# Side-chain changes in a minibinder against Motility protein B

The target is Motility protein B from Syntrophaceae.

Target sequence: MTGSSQILDKAGGGANSVQDFKNRRAKFSSKELELRLKTAIDMNLQTIKDQVYINIVDGGLKIQIVDKEGSLMFPLGSAEPTPKAKEILKIVSENIKGNNSKIVVEGHTDAAPFKSAQTTNWELSTSRASAARRELENNSIDPGRIAKVVGYADQDLFIPQNPMDARNRRISIIVLQPK

Starting binder sequence: MVTTYDVVDEDGNFYVVIVFENKDTGERRYIVLYVDEDGDEYETDLDDAPEDILNSDRFTIINKEVN

Backbone model:
């Protein structure tokens, strides 16, 4: 069909091509989202951008927000997000709210034992994932987009060869590729 | 603030121009993506400055979305 036109309204084929493009644009683009997030973090969060990992994965876009020595996303033993975690989650929310894709929120701890009378790394990681989910919703993410909130405790380490590495303490947000 | 423009050039090629603005500092950044026939997006290195793309009669804006 016609592919070339100088302007949208100058050739009839342009109108059909625009509708085809709009249909394609309705689909989720992991590359666009990756670039939006990386750029927004680099512009606004320069000092903590080494604590945010963004990767295209099978099934969508994965955003991992990790602890670093001296810079925590949650205080030790707590599910209350720090101001840094809230700021990152706000920027993530602003850049993912423009589509209807489902979201999975995962929480992870390092291998250090955490216990109290009724709390383990399972409760801690799950509560942190839920707190991160709440932050997304407080930043206008539609609650209907939340597909899953999961705590993994220390069973899915970021740095398996160093189970005590601070970066194992993290939140993962996965924006799922639409079906 | 992020603003996304869908644009088409005079040859029928489609692009996405993404404009980032930090309202506190006034800093602006731009990304231009080419969109192929399957909807896959690629970073492109057009000679045109992104703001010139948005103001040029060589390009037509067909959608604008502000976040």

All structures and binding effects described here were computed, and none is an experimental finding.

## 1. D38->N and D57->Q

Both binder aspartates sat in loops, D38 grazing target R24 and D57 grazing target I7. Predicted affinity was maintained relative to the template (the best design so far, here the starting binder), which was kept. N38 brushed target R24 and K27, while Q57 made no steady contact. These charges probably contributed little.

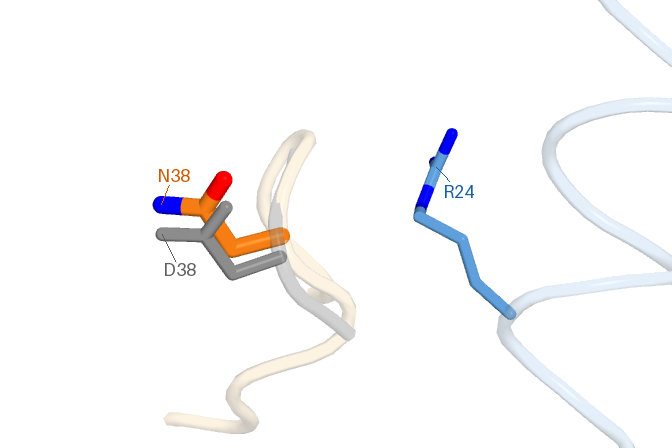
D38->N beside target R24, with the old side chain in gray, the new one in orange and the target in blue. The close-ups each come from a single predicted structure, whose polar contacts are dashed; the description keeps to bonds found in a majority of the models.

## 2. E10->K, R29->E and I62->L

Binder E10 skimmed target S5, Q6 and I7. Binder R29 lay against target T39 and M43 and formed a salt bridge with D42, while binder I62 packed against target L8, V18 and F21.

The modelled grip loosened, and the mutant was dropped. It had no reliable pose to inspect, but I suspect R29->E, which would set one carboxylate against another at target D42.

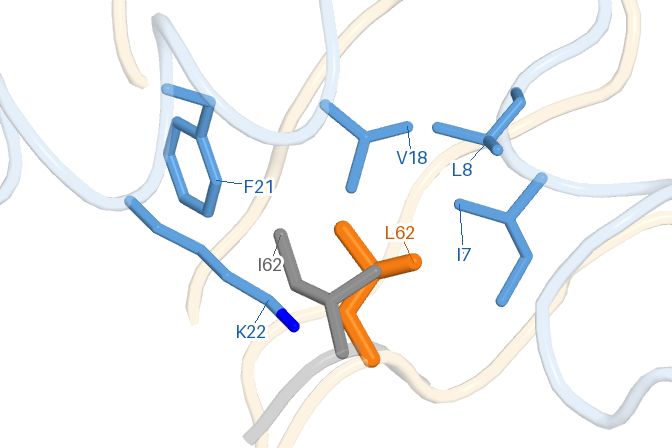
I62->L with target I7, L8, V18, F21 and K22.

## 3. D6->F and F20->N

Binder D6 rested on target F21 and R25, pairing with the arginine's charge. Binder F20 covered target R36, T39 and M43.

This mutant was predicted to bind less tightly than the template and could not be placed with confidence. Either change could be responsible: one removed a salt bridge partner, and the other put a small amide on a largely nonpolar patch.

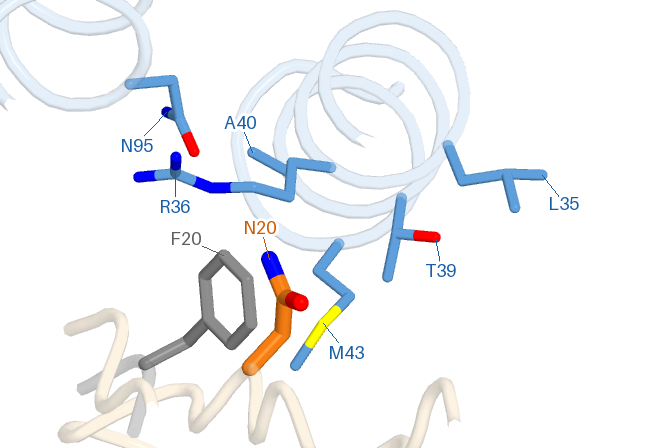
F20->N with target R36, T39, M43 and their neighbors.

## 4. V2->I and E65->Y

Binder V2 only grazed target R36 and N95, and binder E65 had no steady partner. The pair was neutral for predicted binding and was not retained. I2 made the same glancing contacts and Y65 found nothing to hold, so the extra bulk apparently went unused.

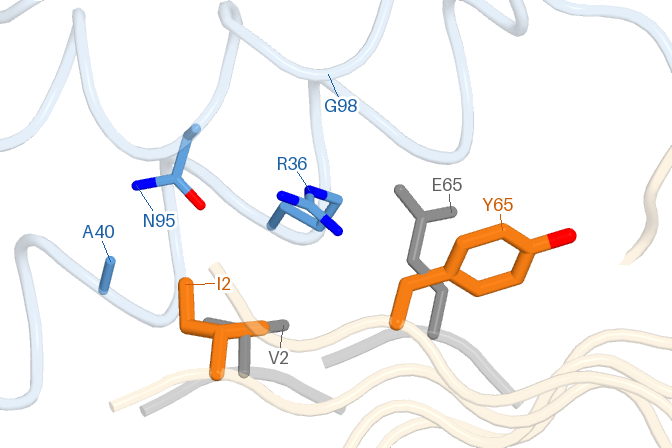
V2->I and E65->Y with target R36, A40, N95 and G98.

## 5. E10->Q and D11->S

In this binder loop, E10 skimmed target S5 to I7 and D11 made no lasting contact. The calculation suggested little effect on affinity, so the template stood. Q10 brushed target L8, and S11 brushed target S4 to Q6. Such light contacts suggest that neither acid was an anchor.

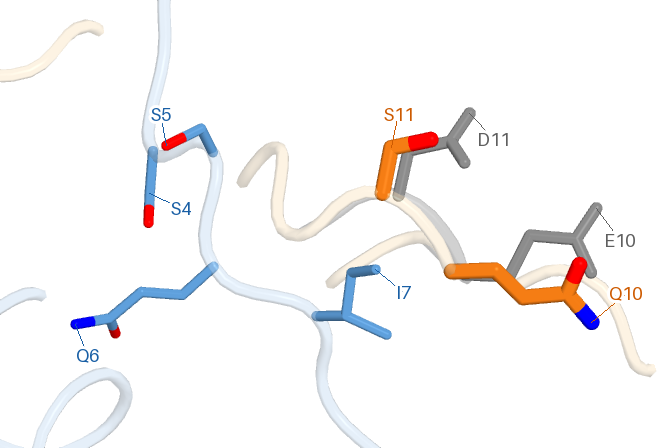
E10->Q and D11->S beside target S4, S5, Q6 and I7.

## 6. V16->I and E37->V

Binder V16 packed against target R25, and binder E37 lay at the fringe of target R24. According to the model, these changes likely had no effect on binding, and they were left behind.

I16 and V37 reproduced the old contacts, although binder E41 lost its salt bridge to target R25. Isoleucine is beta-branched like valine, which probably let it fit the same strand position.

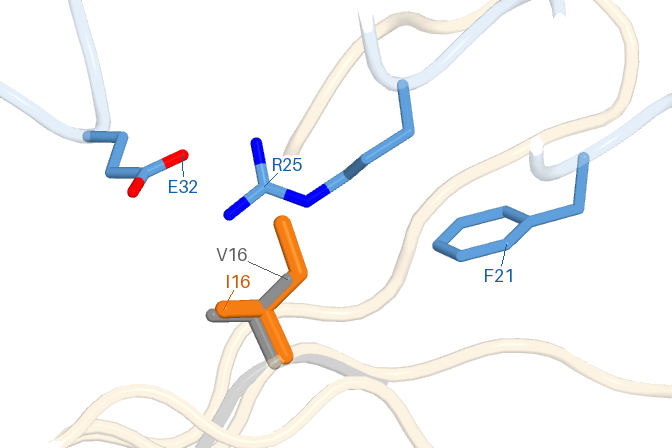
V16->I with target F21, R25 and E32.

## 7. E10->V and V16->F

This mutant altered the binder's light touch on target S5 to I7, at E10, and its packing against target R25, at V16. Predicted affinity fell below the template's, and no dependable pose emerged. A phenyl ring may be too large where valine and isoleucine fitted, though E10->V could also have contributed.

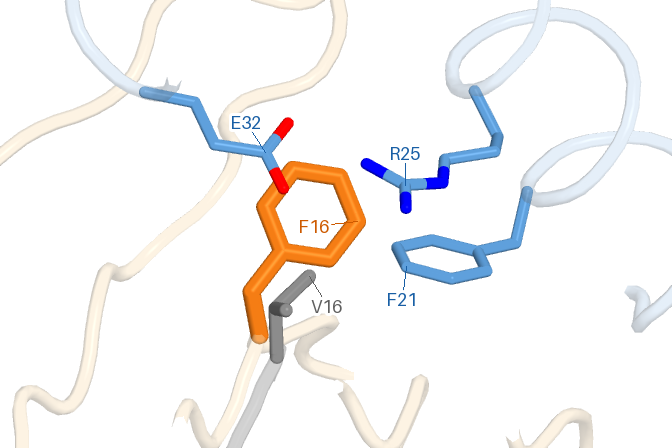
V16->F with target F21, R25 and E32.

## 8. E27->Y and G39->W

Binder E27 leaned on target M43, and binder G39 just reached target R24. The computed hold on the target weakened, and the template stayed. Without a trustworthy pose I can only guess that tryptophan crowded the target, or that the binder's backbone needed glycine's flexibility. The tyrosine cannot be cleared either.

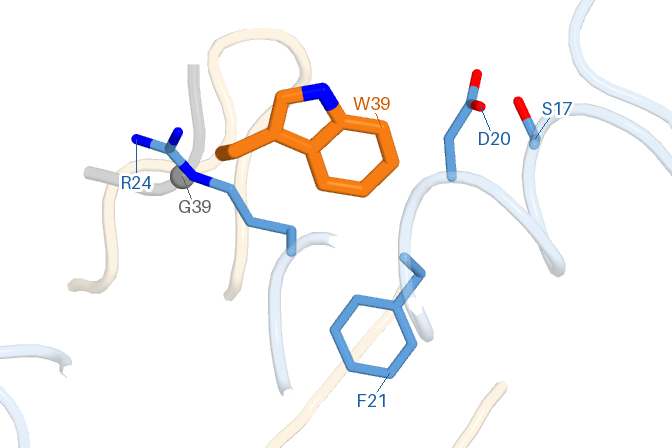
G39->W with target S17, D20, F21 and R24.

## 9. E10->V and V16->P

Again the changes fell on binder E10, near target S5 to I7, and binder V16, against target R25. The mutant was predicted to bind far less tightly than the template and had no convincing pose.

Mutant 7 shared E10->V, so the steeper fall points to proline. Lacking a backbone NH, it probably disrupted the binder's second strand.

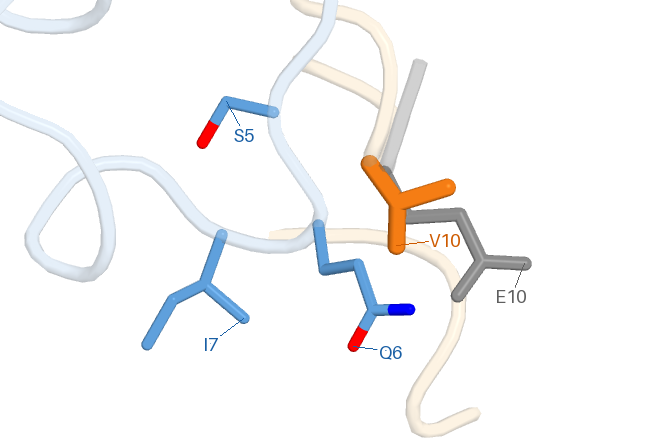
E10->V beside target S5, Q6 and I7, with the mutant laid onto the earlier design's pose.

## 10. D9->G and R29->K

Binder D9 had no steady contact, whereas binder R29 spanned target T39 and M43 and paired with D42. This was a neutral swap for modelled binding and was not adopted.

G9 stayed uninvolved, and K29 kept both the packing and the salt bridge. A long aliphatic stem with a positive tip seems to be what this site needs.

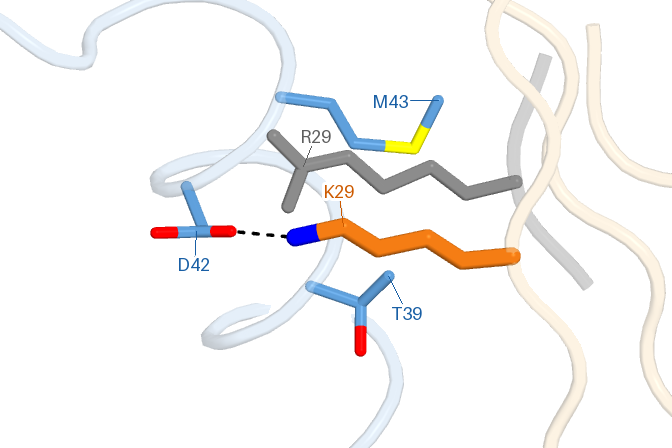
R29->K with target T39, D42 and M43.

## 11. D6->E and F20->L

Binder D6 contacted target F21 and formed a salt bridge with R25, while binder F20 lay across target R36, T39 and M43. The prediction indicated a gain in affinity, and this mutant became the template.

E6 preserved the aspartate's contacts. L20 left target R36 and settled against T39, A40 and M43. Binder I31 now packed on target R36, though binder T4 lost its hydrogen bond to it. Leucine may fit this helical surface better than a flat ring, but the two changes were not separated.

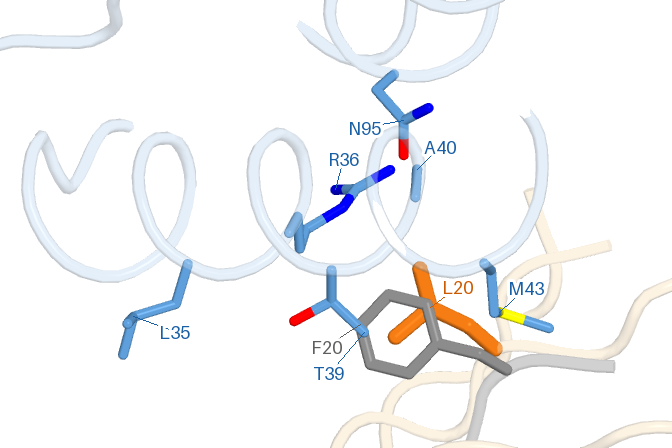
F20->L with target R36, T39, A40, M43 and their neighbors.

## 12. G12->M, F14->I and E43->Y

In the new template, binder G12 made a backbone hydrogen bond with target A11, and binder F14 packed against target V18 and F21. Binder E43 lay on target K31 and L35, forming a salt bridge with the lysine.

The model indicated that binding was likely much diminished, and the mutant was discarded. No pose was credible. Losing a flexible glycine, an aromatic contact and a charge pair together could explain the size of the drop.

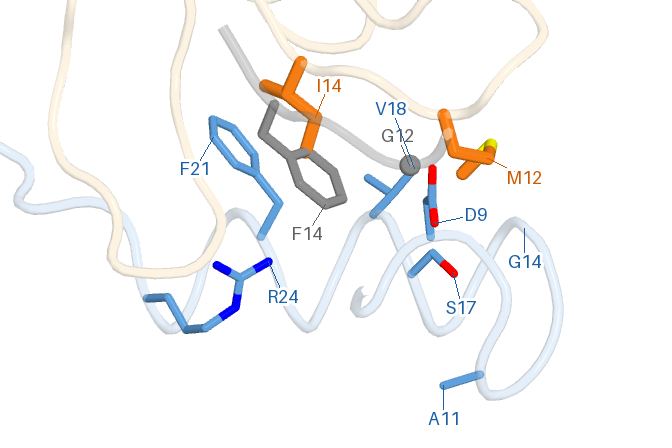
F14->I and G12->M with target A11, V18, F21 and nearby residues.

## 13. N22->K and N67->E

Binder N22 hydrogen-bonded to target N44, and the binder's terminal N67 grazed target R36. Predicted affinity increased, and both changes entered the template.

Binder K22 hydrogen-bonded to the backbone of target M43 and packed against that residue, which binder E27 no longer did. E67 formed a salt bridge with target R36, and binder V2 also closed onto that arginine. Both changes plausibly helped, the lysine through its reach and the glutamate through its charge.

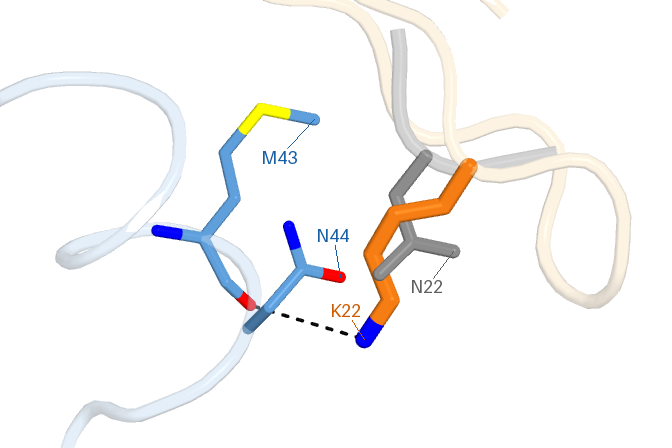
N22->K with target M43 and N44.

## 14. E6->D, T44->V and I62->L

Binder E6 lay on target F21 and R25, with salt bridges to target K22 and R25. Binder T44 had no steady partner, and binder I62 packed against target V18 and F21. The computed grip neither tightened nor loosened, so the template was unchanged.

The pose shifted. D6 held target R25 but not K22, V44 remained uninvolved, and L62 kept the isoleucine's contacts. This tolerance suggests that I62->L was not the main problem in mutant 2.

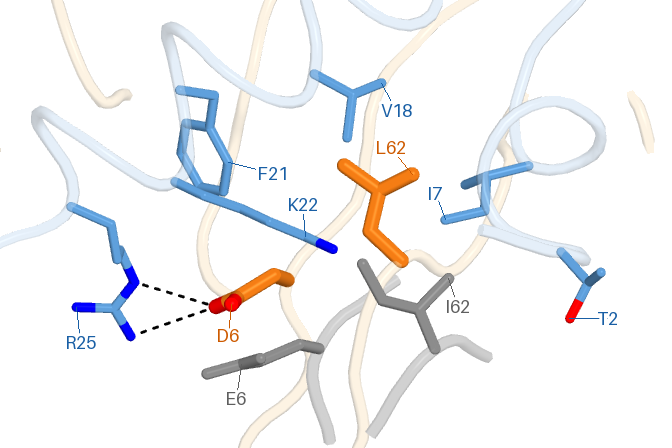
E6->D and I62->L with target V18, F21, K22, R25 and their neighbors.

## 15. E6->D, E37->A and E41->R

Binder E6 paired with target K22 and R25, and binder E37 made a backbone hydrogen bond to target R24. Binder E41 formed a salt bridge with target R25 and a hydrogen bond with S29, but sat near the like charge of target E32. The mutant was predicted to bind more tightly than the template and replaced it.

R41 formed a salt bridge with target E32 and hydrogen-bonded to the backbone of target R24, R25 and K27. D6 still paired with target R25, while A37 only brushed R24. The pose shifted, bringing binder V8 onto target F21 and binder F14 onto R24 and R25.

I suspect R41 mattered most, since it turned a repulsion into an attraction, apparently outweighing its own closeness to target R25. It was not tested alone, however.

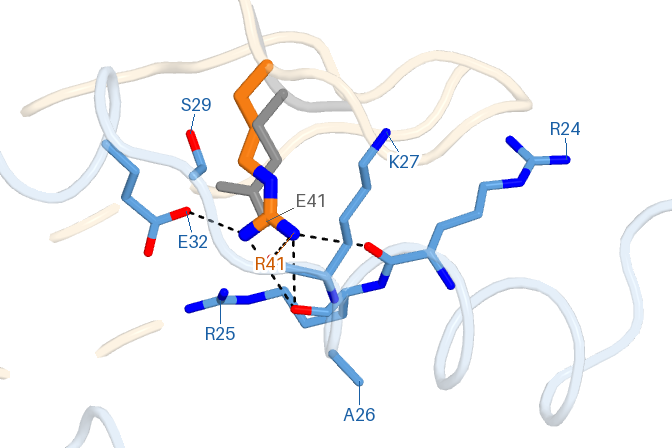
E41->R with target R24, R25, K27, S29 and E32.

## 16. A37->E and G39->E

Binder A37 grazed target R24, and binder G39 grazed R24 and K27. The pair was a downgrade to predicted binding and was not kept.

E37 stayed peripheral, and E39 packed against target R24 and K27 without forming a salt bridge. The pose moved, and binder V8 and F14 lost their newly gained contacts. As with tryptophan earlier, a side chain at position 39 may have been hard to accommodate, though E37 could share the blame.

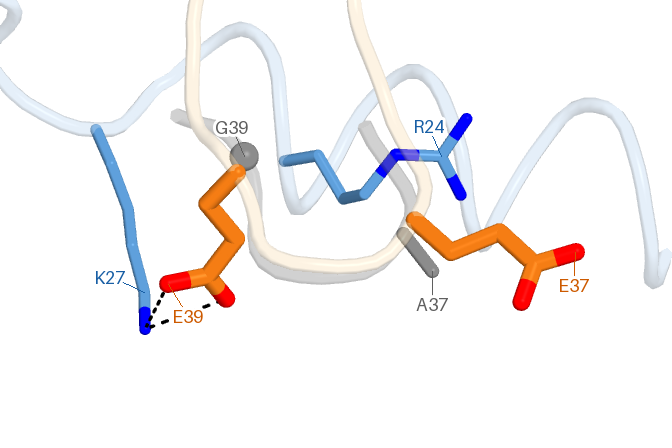
G39->E and A37->E with target R24 and K27.

## 17. R29->L, L33->K and A37->D

Binder R29 paired with target D42 and lay over T39 and M43. Binder L33 packed against target E32, and binder A37 brushed target R24.

The calculation pointed to a large loss of affinity, with no reliable pose, and the template stood. Leucine could not have kept the salt bridge to target D42. Lysine at 33 might seem suited to target E32, but it may have cost nonpolar packing and crowded the charge of binder R41.

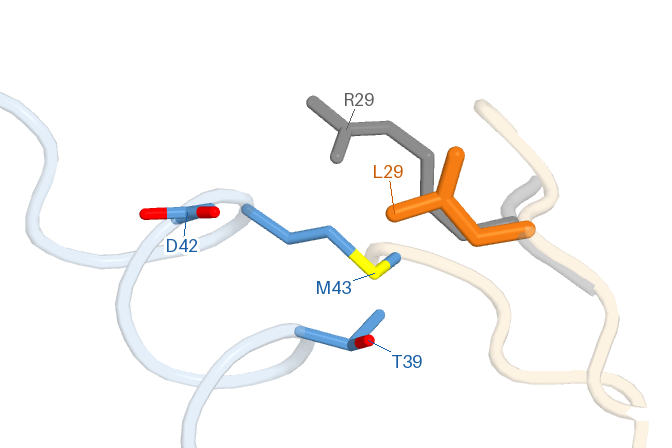
R29->L with target T39, D42 and M43.

## 18. K22->R, L33->A and D36->N

Binder K22 held target M43 by packing and a hydrogen bond to its backbone. Binder L33 rested on target E32, and binder D36 lightly touched target R24.

According to the model, binding likely fell sharply, and the mutant, which could not be placed reliably, was dropped. The other two changes were fairly conservative, so I suspect the packing lost with L33->A. Both replacements of L33 accompanied large predicted losses, although neither was isolated.

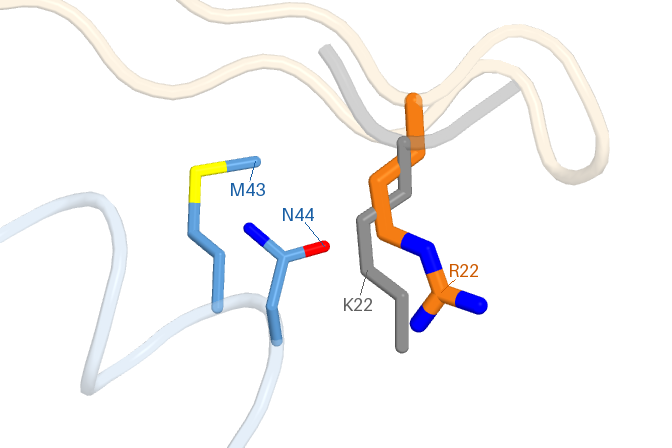
K22->R with target M43 and N44.

## What the predictions favor for this target

The best design was mutant 15, which ranked far above the start and had a confidently predicted interface. It carried F20->L, N22->K, E37->A, E41->R and N67->E, with position 6 back at aspartate.

Final binder sequence: MVTTYDVVDEDGNFYVVIVLEKKDTGERRYIVLYVDADGDRYETDLDDAPEDILNSDRFTIINKEVE

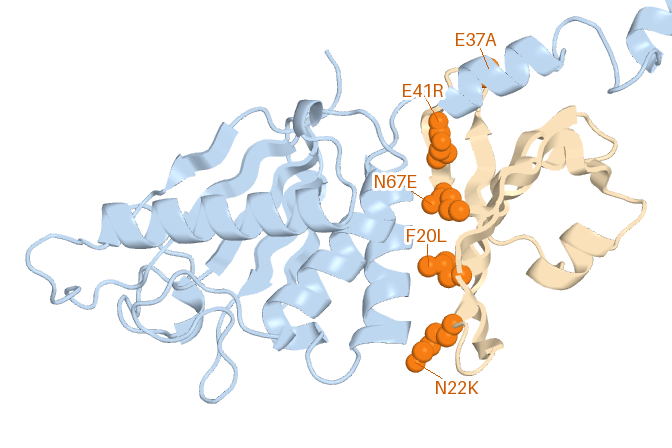
The final complex, with the target in pale blue, the binder in pale orange and side chains that differ from the start as orange spheres.

The predictions favor an intact binder sheet laying nonpolar side chains across the target's helices. Binder V8, F14 and I62 cover target F21, and a modest beta-branched residue at 16 meets target R25. Binder I18 and L33 pack against target E32, I31 against L35 and R36, and L20 against T39, A40 and M43.

Around that packing, they favor matched charges. The binder's acids at 6, 40, 43 and 67 pair with target R25, K27, K31 and R36, respectively. Arginine or lysine at 29 meets target D42, arginine at 41 reaches target E32 and the nearby backbone, and lysine at 22 holds target M43.

They disfavor proline or a bulky ring at binder position 16, a small polar residue at 20, loss of the positive charge at 29, and replacement of L33 or G39. These warnings are inferences from mutants with several changes, while mild changes at the fringe generally left predicted binding where it was.